The target is a DUF4404 domain-containing protein from a Chthoniobacterales bacterium.

Target sequence: MRSIRRTEARSPTTMIEDRIEVIESTLVQAQNIPGDRKAELLKLVAELRSEVRKLAETHRDEASSIASFAEVSAHEVSRSQKNTQLAETALHGLHLSVQGLEESHPVIVGIVNRFATALSNMGL

Starting nanobody, numbered sequentially along the chain: EVQLQASGGGLVQAGGSLRLSCAASRSISSFLLVGWYRQAPGKQRELVASIVPNGRTDYPDSVKGRFAISRDNAENTVYLQMNSLKPEDTAVYYCNTFDRSGDEFWGQGTQVTVSS

Predicted starting complex, target first:
């Protein structure tokens, strides 16, 4: 039974999970990422999933912004015909998405910064 | 909790082959990446093979064409087939994985020694 389940069952946490799954799929399917880079990125995505889920319990808008910018960043950095300006803009937005959380949520800030750095190192 | 058991190491002549196994205590279908790493004395641990859920594999140039990773979901086991072995491949080999929750698991190492 899928009634209006998509619309009615889409909580903010479910939408965030959907974005994380898109990031995972994007990185898994990317053909231009060496295995050691892919392992690093996918491990960071797993850590990000855990921390974004926790953040969403008290800071839903911030968690949503982090997930959204992470998704766009992964897409723009892993596409075969890169738009460097878009990729750099997305990564900048990802850094901004954790601004203000440094003292209260240092773990997720660290994960986001490492994820952004790992994406940037893929040849921007 | 997941336990990984790496096995299959041993002593082999240069040019020979070995197959390493990494058996998981739970279903491996939930893992985001399974990797085989190796560490020789005095060197940093390096990834030598990886496999992701859609079956894509990757290898560094040092082993590409000689090593092959595969998975058997029914046996919850990941394999590393190592062919055309060289003395430089001598190392302790470890399997590693992590799930979507970020929990990371390492197998105990298995020694591979390639004699000239």
């Amino acid at each position: 039974m899928r009634s209006i389940r998509r619309t009615e069952a889409r909580s903010p946490t479910t939408m965030i999970e959907d974005r994380i799954e898109v990031i995972e799929s994007t990185l898994v399917q990317a053909q231009n990422i060496p295995g050691d880079r892919k392992a690093e990125l996918l491990k960071l995505v797993a850590e990000l999933r855990s921390e974004v889920r926790k953040l969403a319990e008290t800071h839903r808008d911030e968690a949503s912004s982090i997930a959204s910018f992470a998704e766009v960043s992964a897409h723009e950095v892993s596409r075969s015909q890169k738009n460097t300006q878009l990729a750099e803009t997305a990564l900048h937005g990802l850094h901004l998405s954790v601004q203000g959380l440094e003292e209260s949520h240092p773990v997720i800030v660290g994960i986001v910064n490492r994820f952004a750095t790992a994406l940037s190192n893929m040849g921007l | 909790e997941v336990q990984l058991q790496a096995s299959g190491g041993g002593l082999v002549q240069a040019g020979g082959s070995l197959r390493l196994s990494c058996a998981a205590s739970r279903s491996i279908s939930s893992f985001l990446l399974v990797g085989w790493y190796r560490q020789a004395p005095g060197k940093q641990r390096e990834l030598v093979a990886s496999i992701v859920p859609n079956g894509r594999t990757d290898y560094p140039d040092s082993v590409k064409g000689r090593f092959a990773i595969s998975r058997d979901n029914a046996e919850n086991t990941v394999y590393l087939q190592m062919n055309s072995l060289k003395p430089e491949d001598t190392a302790v080999y470890y399997c590693n994985t992590f799930d979507r929750s970020g929990d990371e698991f390492w197998g105990q190492g298995t020694q591979v020694t390639v004699s000239s």

Every structure and binding outcome here is computed, and nothing has been measured.

Candidate 1 combines p.Phe98Val and p.Gly102Ile in CDR3, and predicted affinity is much lower than for the starting design. Phe98 rests against target Leu42 and Lys43, while Gly102 only grazes target Ala46 and Glu47. The variant has no reliable docked structure. Valine may be too short, or isoleucine may crowd the helix.

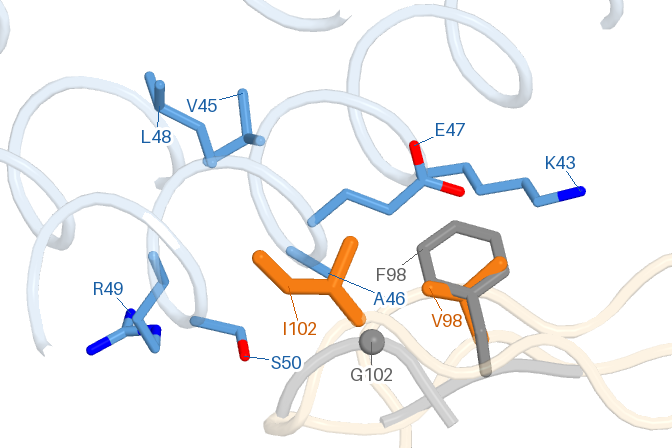
The p.Phe98Val and p.Gly102Ile swaps overlaid on the earlier pose near target Lys43, Ala46 and Glu47, with old side chains gray, new ones orange and target residues blue. Dashes in these pictures mark polar contacts in a single prediction; the text follows the consensus of the predictions, so the two can differ.

Candidate 2, p.Asp58Pro in CDR2 with p.Ser101Arg in CDR3, is predicted to be severely damaging. Asp58 touches target Pro34 and hydrogen-bonds to the backbone of target Gly35; Ser101 just brushes target Ala46. No convincing complex emerges. Proline probably forfeits that bond, and arginine adds positive charge near target Arg49 and Arg53.

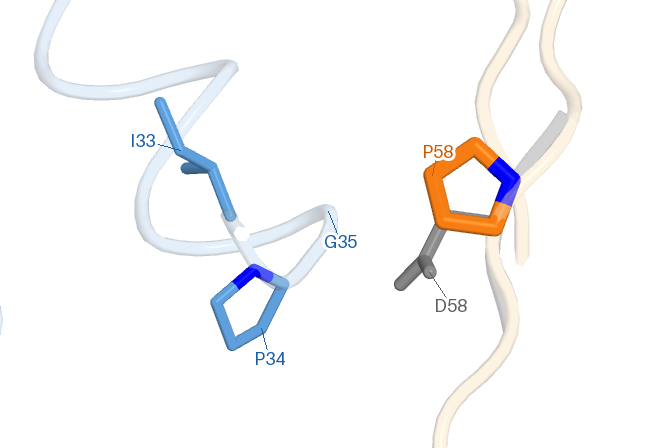
The p.Asp58Pro swap overlaid on the earlier pose beside target Pro34 and Gly35.

Candidate 3 makes the CDR2 swap p.Val52Tyr, a predicted gain. Valine reaches only target Val28, whereas tyrosine also lies against target Leu42 and Lys38, suggesting that the ring fills a largely nonpolar patch. Binder Asp58 gains a salt bridge to target Lys38, though binder Arg56 now sits near that like charge, and binder Pro53 and Asn54 ease away from target Val28. This becomes the working design.

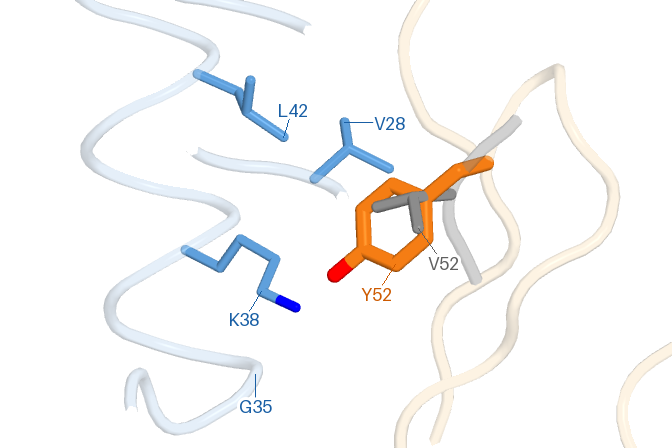
The p.Val52Tyr swap among target Val28, Lys38 and Leu42.

With p.Leu33Lys in CDR1 and p.Tyr52Ser in CDR2, candidate 4 shows a large predicted loss. Leu33 sits on target Ala39, and Tyr52 covers the patch just described. The variant cannot be placed with confidence, plausibly because serine uncovers that patch while lysine brings a charge to a nonpolar contact.

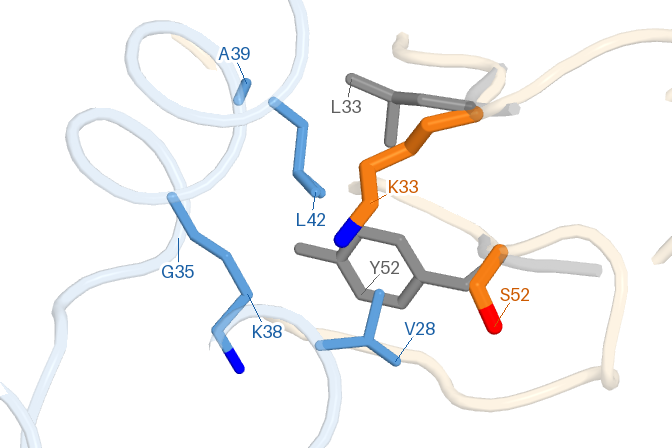
The p.Leu33Lys and p.Tyr52Ser swaps overlaid on the earlier pose near target Val28, Ala39 and Leu42.

Candidate 5 pairs p.Arg100Ile with p.Gly102Ser in CDR3, and predicted affinity is far lower. Arg100 forms a salt bridge with target Glu24 and a backbone hydrogen bond to target Arg49, whose positive charge lies close to its own. The variant's placement is uncertain. Isoleucine cannot keep the bridge, but its branched shape or the loss of a flexible glycine could also be responsible.

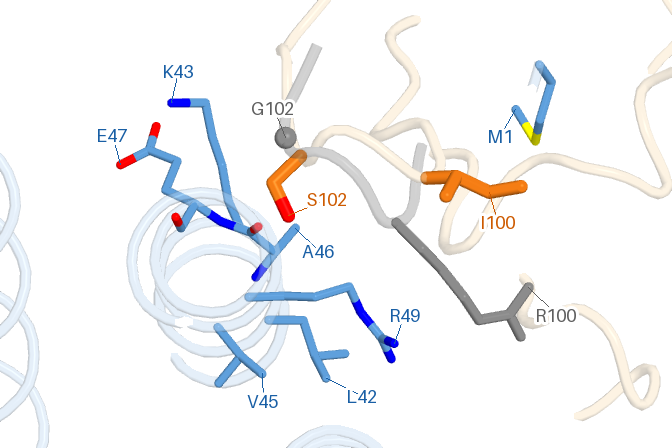
The p.Arg100Ile and p.Gly102Ser swaps overlaid on the earlier pose near target Ala46, Glu47 and Arg49.

In candidate 6, the CDR3 pair p.Arg100Lys and p.Ser101Asp is predicted to be tolerated, with essentially no change. Lysine keeps arginine's interactions and leans on target Arg49. Ser101 only skims target Ala46 and Ser50, while aspartate forms a salt bridge with target Arg53. However, binder Glu104 loses its bridge to target Lys43, perhaps cancelling the benefit. Neither swap is kept.

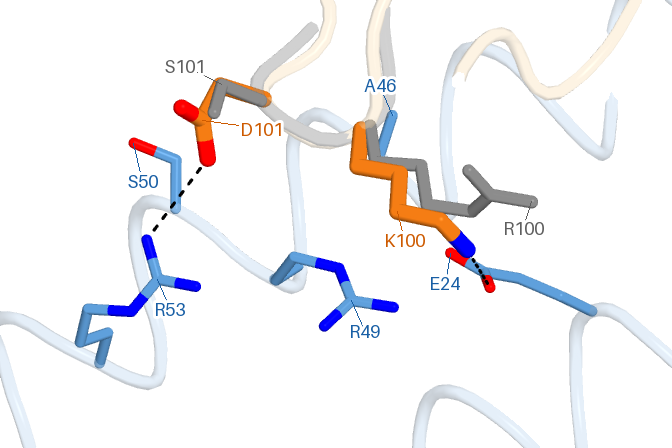
The p.Arg100Lys and p.Ser101Asp swaps with target Glu24, Arg49 and Arg53.

Candidate 7 puts p.Asp99Ile and p.Gly102Tyr into CDR3, for a steep predicted loss. Both original residues lie at the edge of contact with target Ala46, and the variant finds no dependable fit. Such faint contacts do not explain the result; crowding or a reshaped loop might.

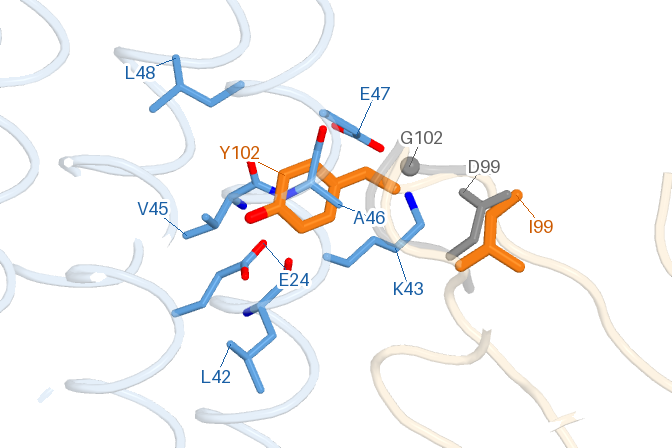
The p.Asp99Ile and p.Gly102Tyr swaps overlaid on the earlier pose near target Ala46 and Glu47.

For candidate 8, p.Arg100Phe with p.Ser101Asp in CDR3, predicted affinity is higher. Phenylalanine trades the salt bridge with target Glu24 for packing against it and keeps the backbone bond to target Arg49. Asp101 again pairs with target Arg53, while binder Phe98 slips off target Ala46. Comparison with candidate 6 favors phenylalanine over lysine in this setting, perhaps because it removes the repulsion from target Arg49. The Glu24 bridge thus looks dispensable. Both swaps enter the working design.

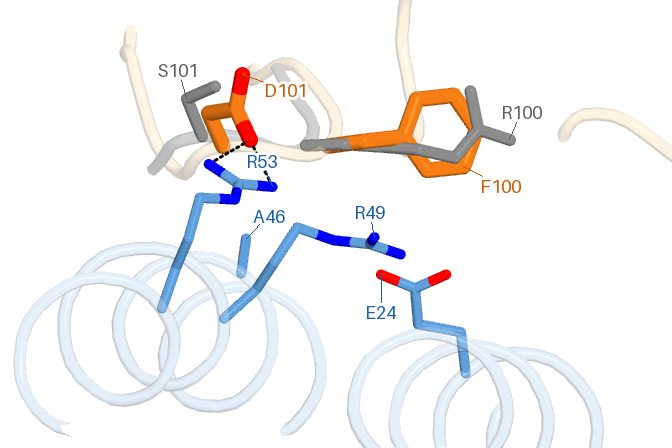
The p.Arg100Phe and p.Ser101Asp swaps with target Glu24, Arg49 and Arg53.

Candidate 9 alters CDR2 with p.Asn54Asp and p.Arg56Tyr and is predicted to be highly damaging. Asn54 lightly touches target Val28 and Gln29, and Arg56 lies near target Lys38. Removing that like-charge pairing might seem helpful, yet no trustworthy complex results. The old contacts offer no clear reason.

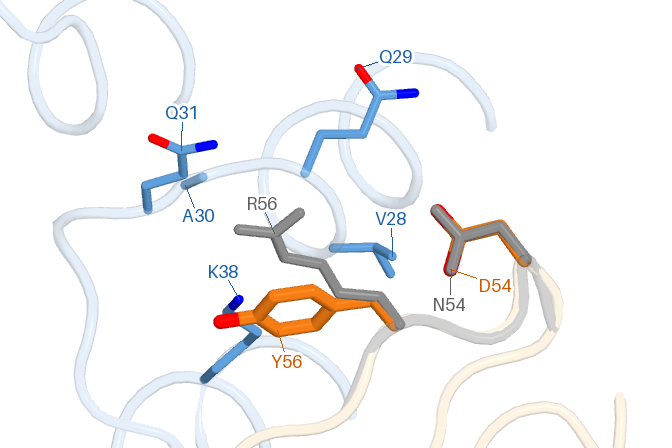
The p.Asn54Asp and p.Arg56Tyr swaps overlaid on the earlier pose near target Val28, Gln29 and Lys38.

Candidate 10, p.Tyr52Phe plus p.Arg56His in CDR2, gives a large predicted loss. Phenylalanine could in principle cover target Val28, Lys38 and Leu42 as tyrosine does, and histidine should ease the repulsion from target Lys38. Nevertheless, the docking is unreliable. The tyrosine hydroxyl may matter, but this pair does not isolate it.

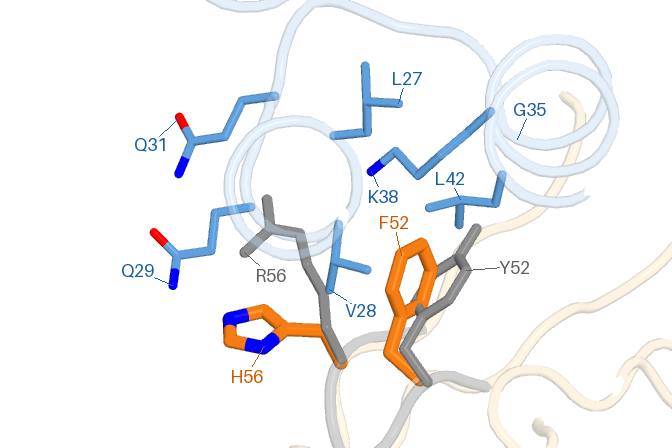
The p.Tyr52Phe and p.Arg56His swaps overlaid on the earlier pose near target Val28, Lys38 and Leu42.

Candidate 11 carries only p.Leu32Phe in CDR1, and predicted affinity is much lower. Leu32 nestles against target Glu24 and Leu42, whereas the phenylalanine variant has no well-defined placement. Both side chains are hydrophobic, so the ring is probably too large or rigid for this space.

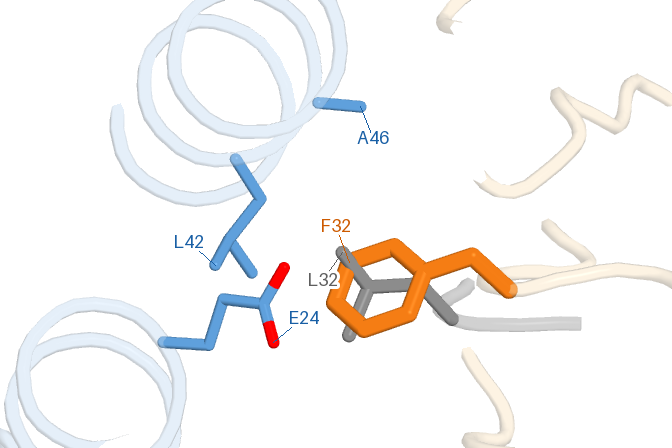
The p.Leu32Phe swap near target Glu24, Leu42 and Ala46.

In candidate 12, p.Asn54Met in CDR2 and p.Gly102Tyr in CDR3 are predicted to be very damaging together. Neither original residue makes more than glancing contact, and the binding geometry becomes uncertain. Tyr102 also appears in candidate 7, which suggests, without proving, that there is little room beside target Ala46 and Glu47.

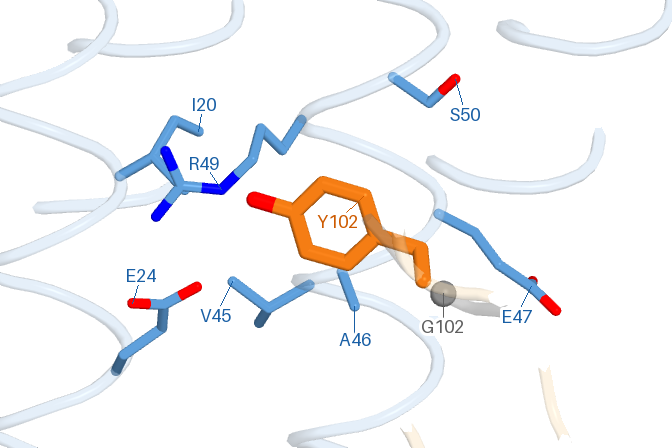
The p.Gly102Tyr swap overlaid on the earlier pose near target Ala46 and Glu47.

Candidate 13 introduces p.Phe98Trp and p.Gly102His in CDR3, a heavy predicted loss. No credible arrangement is found. Tryptophan may overfill the site of Phe98 on target Leu42 and Lys43, while histidine again adds bulk where glycine has none.

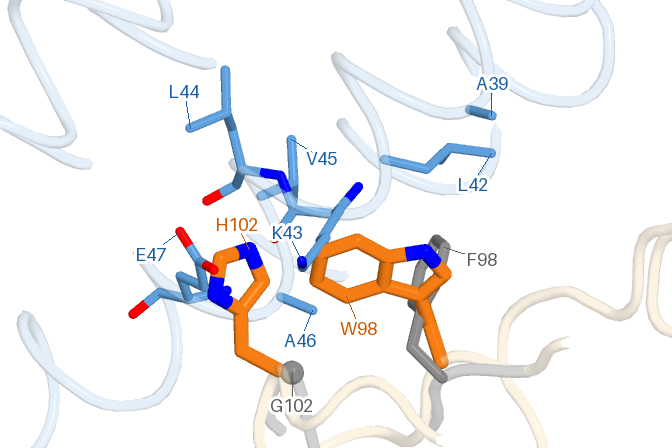
The p.Phe98Trp and p.Gly102His swaps overlaid on the earlier pose near target Leu42, Lys43 and Ala46.

For candidate 14, p.Asn54Gly in CDR2 with p.Phe98Pro in CDR3, predicted affinity is far lower. The complex is too uncertain to read new contacts from. Asn54 has little direct contact to lose, but proline removes the ring lying on target Leu42 and Lys43 and may distort the base of CDR3.

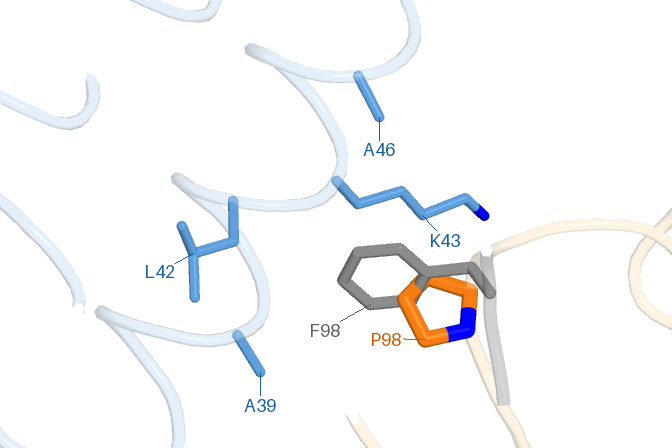
The p.Phe98Pro swap overlaid on the earlier pose near target Leu42 and Lys43.

Candidate 15 joins p.Arg56His in CDR2 to p.Phe98Ile in CDR3, and the result is a predicted loss. Histidine drops the repulsion from target Lys38 and settles against target Val28 and Gln29. Isoleucine keeps contact with target Lys43 but not Leu42, and binder Glu104 loses its salt bridge. Binder Leu33 and Leu47 gain contacts with target Leu42 and Gly35, respectively, apparently too little to compensate.

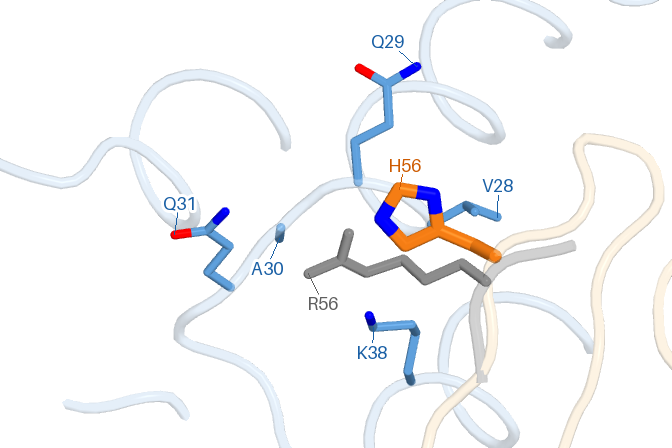
The p.Arg56His swap with target Val28, Gln29 and Lys38.

Candidate 16, with p.Asn54Arg and p.Asp58Ala in CDR2, is predicted to be strongly damaging. Asp58 rests on target Gly35 and pairs with target Lys38, a salt bridge alanine cannot make. Arginine, replacing a marginal contact, adds positive charge to the same loop. Either could explain why no clear binding mode appears.

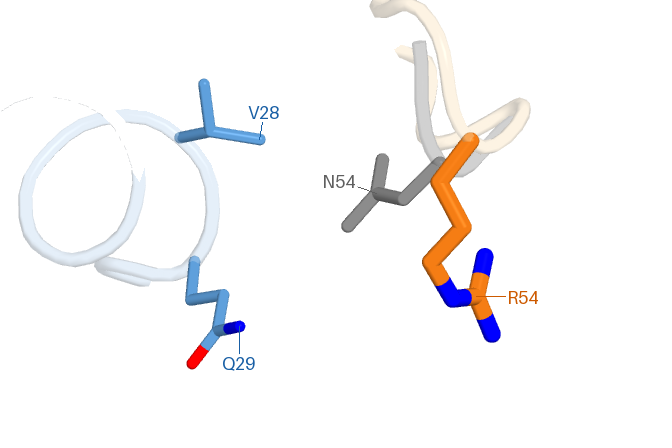
The p.Asn54Arg swap overlaid on the earlier pose near target Val28 and Gln29.

Candidate 17 combines p.Leu32Ile in CDR1 with p.Pro53Asn in CDR2 and is predicted to be advantageous. Isoleucine contacts target Glu24 and Leu42 as leucine does, and neither residue at binder position 53 touches the target consistently. Elsewhere, binder Leu47 gains target Gly35, Phe98 regains target Ala46, and Phe100 shifts its packing from target Glu24 to Arg49, although Glu104 loses its salt bridge. The loops may seat better, but neither swap can be credited alone. Both join the working design.

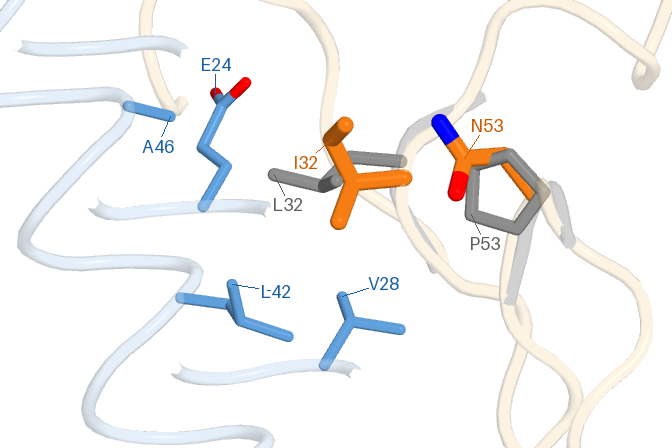
The p.Leu32Ile and p.Pro53Asn swaps near target Glu24, Val28 and Leu42.

With p.Ile32Ala in CDR1 and p.Ser50Ala in CDR2, candidate 18 has lower predicted affinity. Ala32 no longer holds target Glu24 and Leu42, binder position 50 loses its faint touch on target Gly35, and the nanobody shifts on the target. Lost packing at position 32 is the likelier cause, though it is not tested alone.

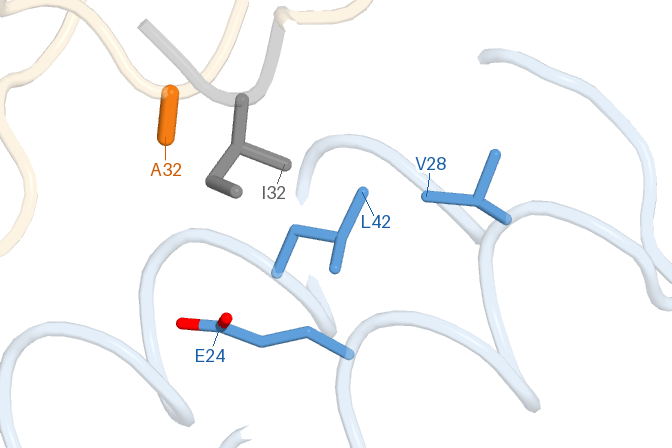
The p.Ile32Ala swap near target Glu24, Val28 and Leu42.

The best design overall is candidate 17, carrying p.Leu32Ile, p.Val52Tyr, p.Pro53Asn, p.Arg100Phe and p.Ser101Asp. Its interface is modelled with confidence, and its predicted affinity is much higher than at the start.

Final sequence: EVQLQASGGGLVQAGGSLRLSCAASRSISSFILVGWYRQAPGKQRELVASIYNNGRTDYPDSVKGRFAISRDNAENTVYLQMNSLKPEDTAVYYCNTFDFDGDEFWGQGTQVTVSS

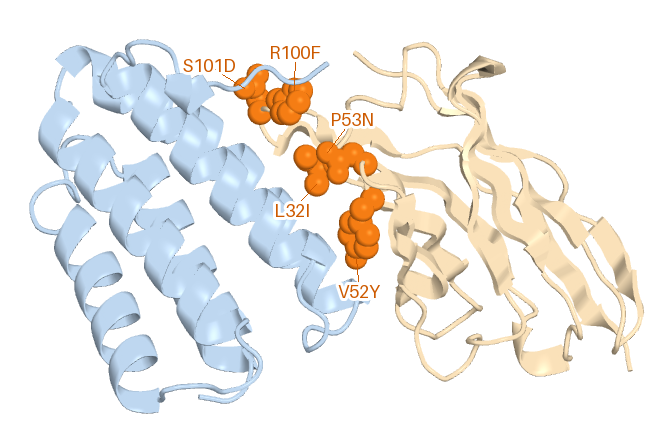
The whole final complex, with the target pale blue, the binder pale orange and side chains that differ from the start as orange spheres.

The predictions favor a well-fitted hydrophobic cover around target Leu42. On the binder, that means a medium aliphatic side chain at position 32, leucine at 33, tyrosine at 52 reaching across to target Val28, and phenylalanine at 98 extending to target Lys43 and Ala46. Framework Leu47 adds contact with target Gly35 and Asp36.

Around this core, the predictions favor acidic residues facing the target's positive charges, with binder Asp58 at target Lys38 and binder Asp101 at target Arg53. Beside target Arg49, they prefer phenylalanine to a positive side chain at binder position 100, with the backbone hydrogen bond preserved.

They argue against phenylalanine at binder position 32 and, less directly, against shrinking the core side chains or removing Asp58. Every candidate replacing binder Gly102, Asn54, Arg56 or Phe98 is also a predicted loss, so these are best left alone, although each is only ever changed alongside another residue.